# Mutations in a minibinder against a MarR family regulator

Target, a Burkholderiaceae MarR family transcriptional regulator: MQIMSGESLRPTFCDVPFEADGFRTMQSVQLMIRNVVNQRMLIALGVQFSQGSALVHLARSDTMSCQALANLLGCGTSRLTRLAQDLERRALIVRRRNGQDRRALDLSLTSRGMEIAERVPFVVSEAEQVVLGRLSMEERMILKRFLQRILREIDA

Starting binder, 94 residues: DDDDDDSEFILFFVVPIVPTEEEAEEIAEYVDSGGGGGGDDEDAQEAQELLEEFEQALENLIQSVRNGDDSWTLLAQADFAQDVYDDLQNLMNN

Co-folded model of the target and the binder:
Amino acid sequence: MQIMSGESLRPTFCDVPFEADGFRTMQSVQLMIRNVVNQRMLIALGVQFSQGSALVHLARSDTMSCQALANLLGCGTSRLTRLAQDLERRALIVRRRNGQDRRALDLSLTSRGMEIAERVPFVVSEAEQVVLGRLSMEERMILKRFLQRILREIDA
Amino acid sequence: DDDDDDSEFILFFVVPIVPTEEEAEEIAEYVDSGGGGGGDDEDAQEAQELLEEFEQALENLIQSVRNGDDSWTLLAQADFAQDVYDDLQNLMNN
């Protein structure tokens, strides 16, 4: 390291990236995308991403038990219950008795819930374009391929 | 091969959330100290419950990656894990 006389010059190595720094950079990008997604979801659809993703999962199935939805969302029972109650209060889902076990409740979308669920992917795509707008389309495709390859091989 | 994939999202939630060592130590101290209050502090109990919930959420996400679950499932679980962590940070910073 060399120090210039008279004035402090920022050394080029003083912030040398460590391997963990690349990981933190990816986390920072993820948080930025998440914040933009939630902001746009609230403005366009009146729901947060967690609510929107629940609606998407329900749109992909005819019906789903509360436990099945909790498993897909990776959340605990109390948080799922509050989420379902809020979605029902907003008239986005209905709960109906299971035909085989009348104490079990199945969840399904209302017409309004389906309408929102169908729009969620487009809102997420728009938010991603805001964050990734500085990358060319080719650069975005290359980045997507690298991340998808990493995901496929994580089980090694 | 995936012509039915109309999704335009490319980079949403591909990396697990991991606290820094400093953040992990702060969480541990908060829980051990009773949440900055006396011995029966509800904040310390809530922080412990949130920490356990966060750890479970990360395990669920890792399992979903290993199972080959689709992008919407991984996104939902990553978002949920972040929500729990945010709740924990908000509790500790108030």
């Amino acid at each position: 390291m060399q120090i210039m006389s008279g004035e402090s010059l920022r050394p080029t190595f003083c912030d040398v990236p460590f391997e963990a720094d690349g990981f933190r950079t990816m986390q920072s990008v993820q948080l930025m995308i998440r914040n933009v997604v939630n902001q746009r979801m609230l403005i366009a659809l009146g729901v947060q991403f967690s609510q929107g993703s629940a609606l998407v999962h329900l749109a992909r199935s005819d019906t789903m038990s509360c436990q099945a939805l909790a498993n897909l969302l990776g959340c605990g029972t109390s948080r799922l219950t509050r989420l379902a109650q809020d979605l029902e209060r907003r008239a986005l889902i209905v709960r109906r008795r299971n035909g085989q076990d009348r104490r079990a409740l199945d969840l399904s979308l209302t017409s309004r819930g389906m309408e929102i669920a169908e729009r969620v992917p487009f809102v997420v795509s728009e938010a991603e374009q805001v964050v990734l707008g500085r990358l060319s389309m080719e650069e975005r495709m290359i980045l997507k391929r690298f991340l998808q390859r990493i995901l496929r091989e994580i089980d090694a | 091969d995936d012509d039915d994939d109309d999704s335009e999202f490319i980079l949403f939630f591909v990396v697990p959330i991991v606290p820094t060592e400093e953040e992990a130590e702060e969480i541990a101290e908060y829980v051990d100290s009773g949440g900055g209050g006396g011995g029966d502090d509800e904040d310390a109990q809530e922080a412990q419950e949130l920490l356990e919930e966060f750890e479970q959420a990360l395990e669920n996400l890792i399992q979903s990656v290993r199972n080959g679950d689709d992008s919407w499932t991984l996104l939902a679980q990553a978002d949920f894990a972040q929500d729990v962590y945010d709740d924990l940070q908000n509790l500790m910073n108030n």

The site was mostly helical. It combined hydrophobic target residues, including I33, F49, V124 and L147, with charged ones, including R34, R79 and E128, and a loop at G74 and C75. All structures and binding outcomes here were computed, and none was measured. Each mutant was compared with the parent sequence, the best design up to that point.

## L11Y/V14L

L11Y/V14L matched the parent sequence in silico and was set aside. Binder L11 had touched target L132, L143 and L147 and made a backbone hydrogen bond to E128. In a shifted pose, the tyrosine lay against target K144 instead, while binder position 14 lost its marginal contacts.

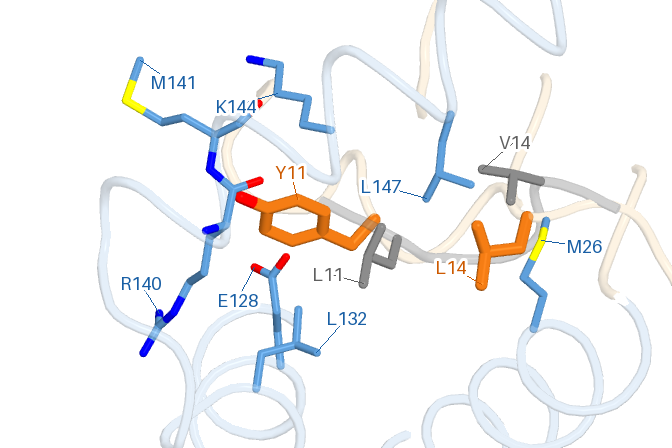
L11Y/V14L near target E128, L132, K144 and L147, with old side chains gray, new ones orange and target residues blue. Each close-up shows one of several predicted models, with close polar atoms joined by dashes; the description keeps to bonds found in a majority of the models.

## T20L/F80M

T20L/F80M outperformed the parent sequence in silico and replaced it. The flexible methionine kept the phenylalanine's contacts with target C75 and R79 but left G74. Binder L20 had no lasting contact. The pose shifted, bringing binder I62 against target I154 and binder R66 into a hydrogen bond with the target R152 backbone, so the gain may have been indirect.

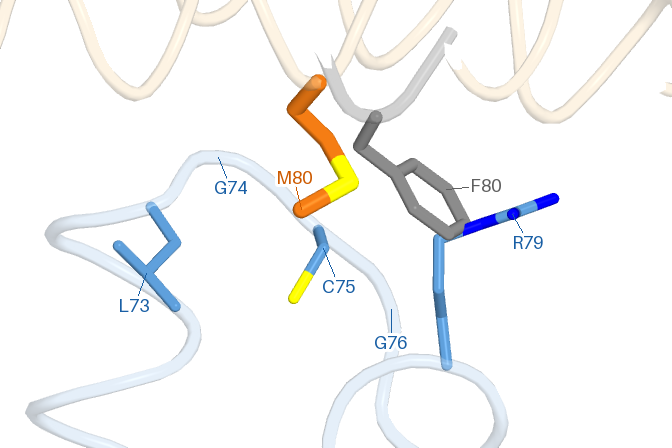
F80M beside target L73, G74, C75, G76 and R79.

## E8K/E53K

E8K/E53K underperformed by a wide margin in silico and was discarded. No reliable pose emerged. Binder E8 had only grazed target E128, but binder E53 had formed a salt bridge with target R79. A lysine there would face a like charge, a plausible cause, although neither reversal was tested alone.

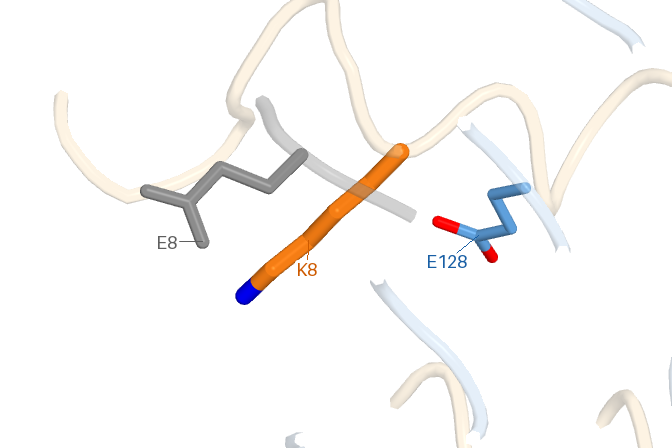
E8K with target E128.

## E53Y/W72I/T73Y

In silico, E53Y/W72I/T73Y greatly underperformed the parent sequence, which was retained. Binder Y53 lay against target C75 and G76, giving up the R79 salt bridge. The smaller isoleucine kept most of the tryptophan's hydrophobic partners but lost target P121, while binder Y73 reached target V56, H57 and R60. The added packing apparently could not offset the losses in this shifted pose.

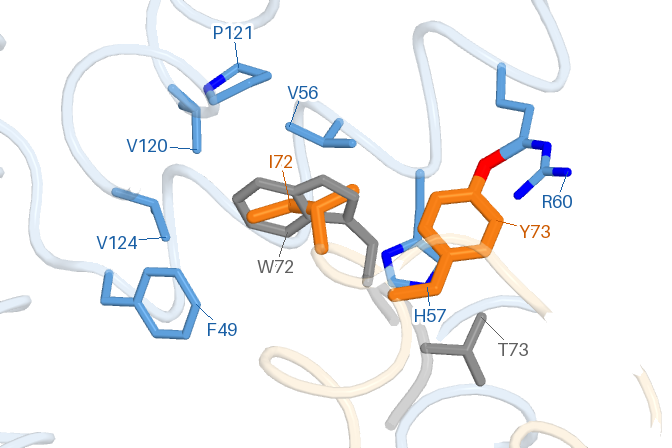
W72I/T73Y among target F49, V56, H57, R60, P121 and V124.

## L11M/E53H/D86S

L11M/E53H/D86S underperformed severely in silico and was rejected. Binder M11 moved from target L132 to L147, Q148 and L151 as the pose changed. Replacing the two acids removed salt bridges to target R79 and R34. Every mutant lacking binder E53 had fared badly, suggesting that its charge mattered, though other mutations always accompanied its loss.

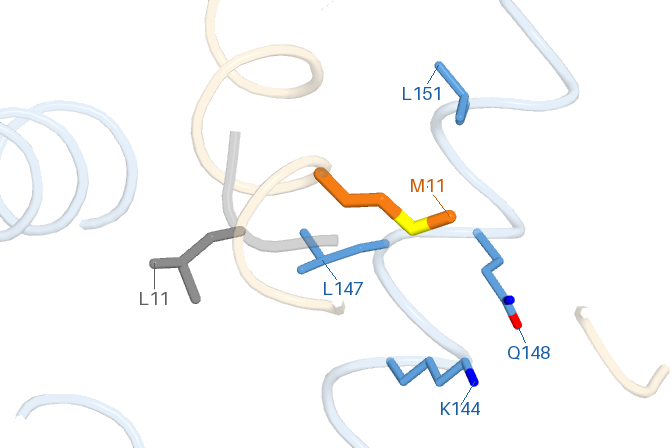
L11M near target L147, Q148 and L151, with the old binder laid onto the new pose.

## F9I/A57S

F9I/A57S performed on a par with the parent sequence in silico and was not kept. Binder F9 had skimmed target S125, E128 and K144, whereas isoleucine settled against V124. Binder position 57 only brushed target G74 with either side chain. An aromatic ring at position 9 thus seemed dispensable.

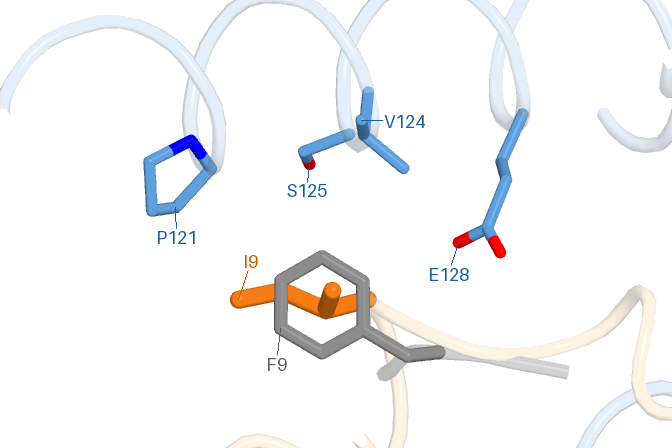
F9I beside target P121, V124, S125 and E128.

## D3L/D6I

D3L/D6I outperformed in silico and became the parent sequence. Neither aspartate in the binder's N-terminal loop had held a steady contact. In the new pose, binder L3 packed against target L151 and R152 and made a backbone hydrogen bond to Q148, while binder I6 merely grazed target K144. Binder D4 and E8 also engaged K144. Anchoring the loop probably outweighed the loss of hydrogen bonds from binder N60 and R66.

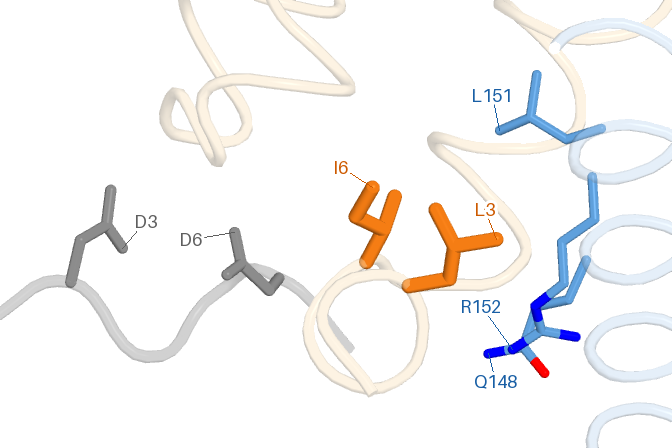
D3L/D6I near target Q148, L151 and R152, with the old binder laid onto the new pose.

## F12Y/V18M

F12Y/V18M underperformed the parent sequence in silico and was dropped. The tyrosine retained target I33, L143 and L147 but lost V29 and Q30. Binder position 18 touched target I154 before and after. A hydroxyl is costly to bury without a partner and may have suited this largely nonpolar patch poorly, although the methionine could have contributed.

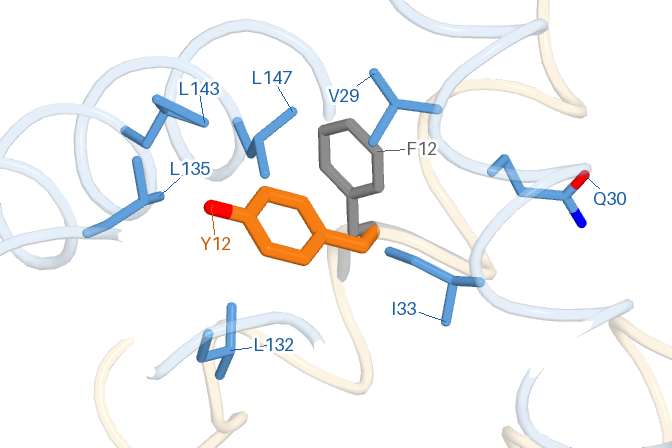
F12Y among target V29, Q30, I33, L143 and L147.

## F12I/F13Q/L50M

With F12I/F13Q/L50M, the binder outperformed the parent sequence in silico, and the mutations were carried forward. Binder I12 kept target I33 and L147, gave up V29, Q30 and L143, and gained M26. Binder Q13 stayed on target I33 but left R34, and M50 made no lasting contact. Elsewhere, binder T73 gained a hydrogen bond to target H57. Smaller side chains may have seated the first helix better, but no mutation was isolated.

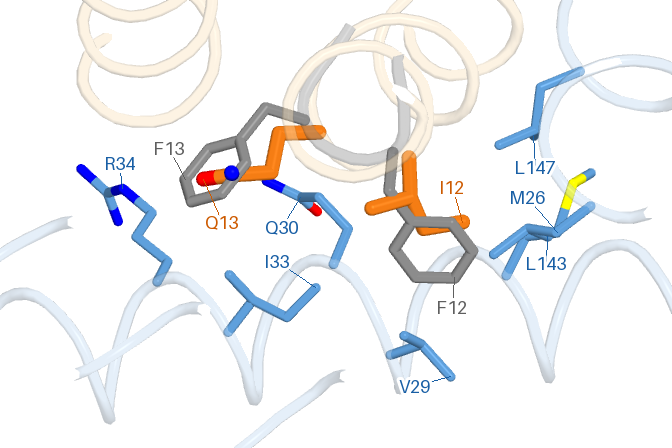
F12I/F13Q near target M26, I33, R34 and L147.

## E23S/E26K/Q77R

E23S/E26K/Q77R was level with the parent sequence in silico and went no further. The serine gave up a salt bridge to target R24, and binder position 26 remained off the interface. Arginine preserved the glutamine's hydrogen bonds to the backbone of target N71 and L72, though not its packing against L73. Either long polar donor seemed adequate there.

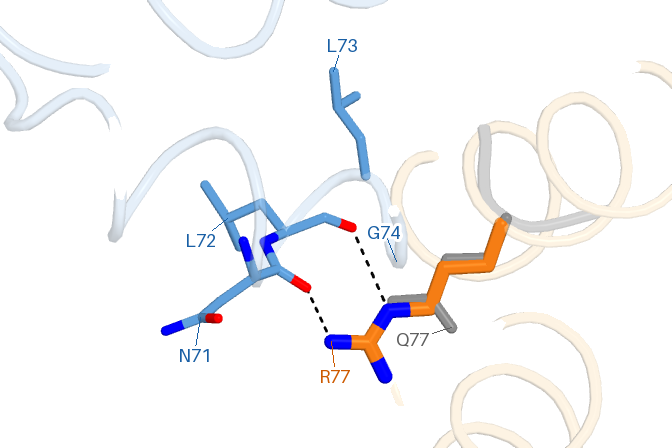
Q77R beside target N71, L72, L73 and G74.

## Q82L/M92Y

Q82L/M92Y neither outperformed nor underperformed in silico, so the parent sequence stood. Binder Q82 had hydrogen-bonded to target Q30 and touched L31 and R34, whereas leucine simply packed against Q30 and R34. Binder Y92 reached target R10, and binder Q13 gained a backbone hydrogen bond to target Q30. These exchanges may have balanced out.

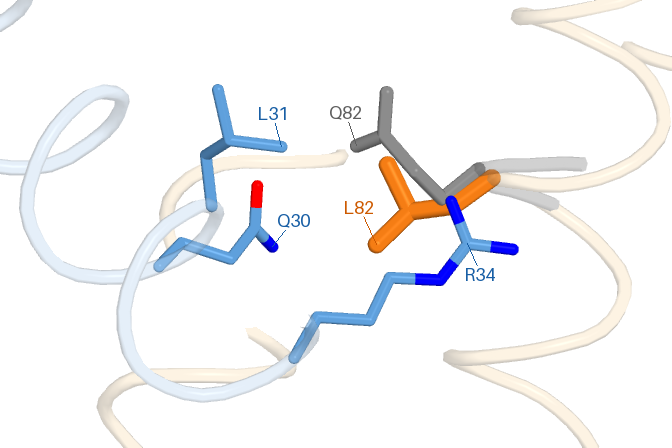
Q82L with target Q30, L31 and R34.

## W72F/M92Y

In silico, W72F/M92Y roughly tied with the parent sequence and was not adopted. Phenylalanine kept target F49, V56 and V120 and added S53, but lost R60, P121 and V124. This time binder Y92 found no steady partner. The smaller ring apparently covered enough of the hydrophobic patch.

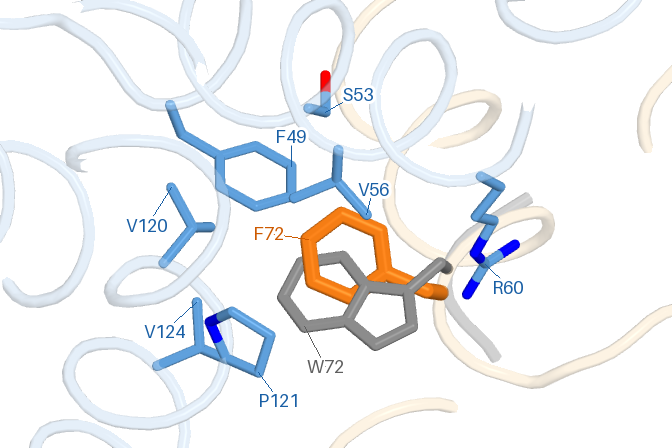
W72F among target F49, S53, V56, R60, V120 and V124.

## V14I/V15I

V14I/V15I left performance in silico essentially unchanged, and both valines stayed. Binder position 14 had no steady contact in either form. Binder I15 retained target L147, I150 and L151 but lost M26, so the extra methylene brought no evident benefit.

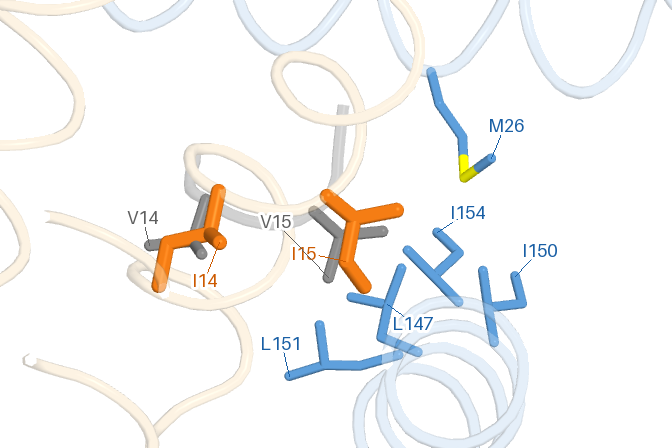
V14I/V15I near target M26, L147, I150 and L151.

## E8D/E26L/L75D

E8D/E26L/L75D underperformed heavily in silico and was discarded. The shorter acid at binder position 8 traded a salt bridge with target R140 for one with K144, and L26 remained off the interface. Binder D75 put a charge against target F49, where leucine had packed, and close to the like-charged E128. That mismatch was a likely contributor, though the pose also shifted and binder L3 lost its hold on target Q148.

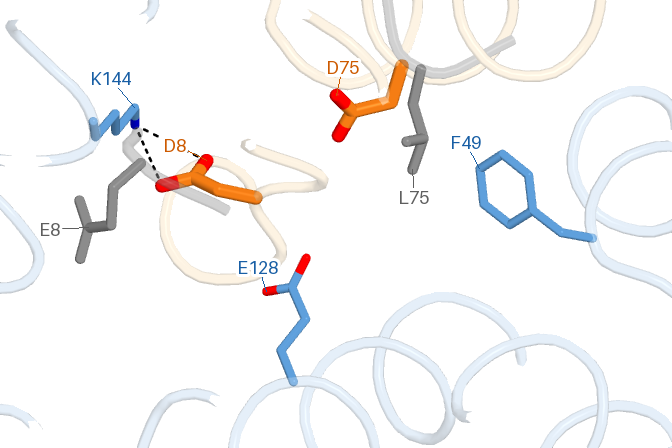
E8D/L75D near target F49, E128 and K144, with the old binder laid onto the new pose.

## V15M/P19D

The V15M/P19D mutant underperformed the parent sequence in silico and was not retained. Methionine kept the valine's partners, target M26, L147, I150 and L151, and aspartate still touched target F23. Binder I12 lost target L147. The contacts explained little, although a carboxylate may have suited the F23 ring less well than proline did.

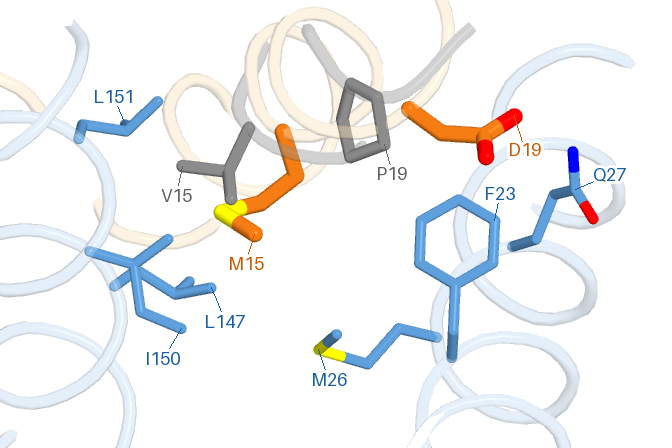
V15M/P19D near target F23, M26, L147, I150 and L151.

## The final design and the target's preferences

The best design carried D3L/D6I/F12I/F13Q/T20L/L50M/F80M. It far outperformed the starting binder in silico, with a confidently predicted interface.

Final binder: DDLDDISEFILIQVVPIVPLEEEAEEIAEYVDSGGGGGGDDEDAQEAQEMLEEFEQALENLIQSVRNGDDSWTLLAQADMAQDVYDDLQNLMNN

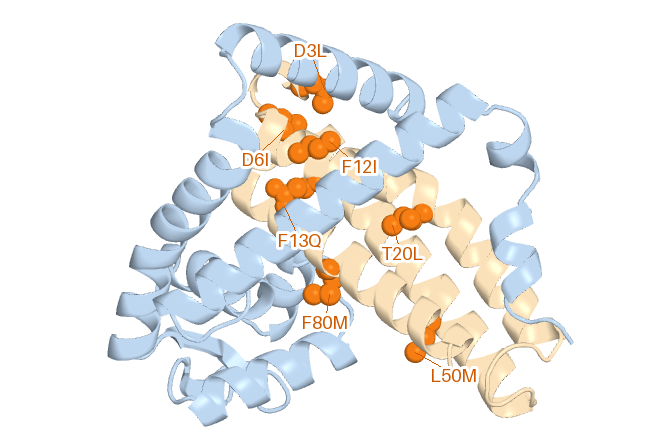
The final complex, with the target pale blue, the binder pale orange and side chains that differ from the start as orange spheres.

The predictions favored nonpolar packing in two regions. In the first, binder L3, L11, I12 and V15 covered a surface formed by target M26, I33, L147, I150 and L151, and aliphatic side chains sufficed. In the second, binder W72 and L75 met target F49, with tryptophan or phenylalanine at position 72 extending to target V56 and V120.

Around these regions, the favored design paired acids with target arginines: binder E53, D83 and D87 with R79, binder D79 and D86 with R34, and binder E8 with R140. A long hydrogen-bond donor at binder position 77 engaged the target backbone at N71 and L72, and binder M80 rested on target C75.

The predictions argued against removing the acids at binder positions 53 and 86, reversing or shortening E8, and placing aspartate at 75 or 19 or tyrosine at 12. Each of these changes was tested alongside others, so their individual costs remained inferences.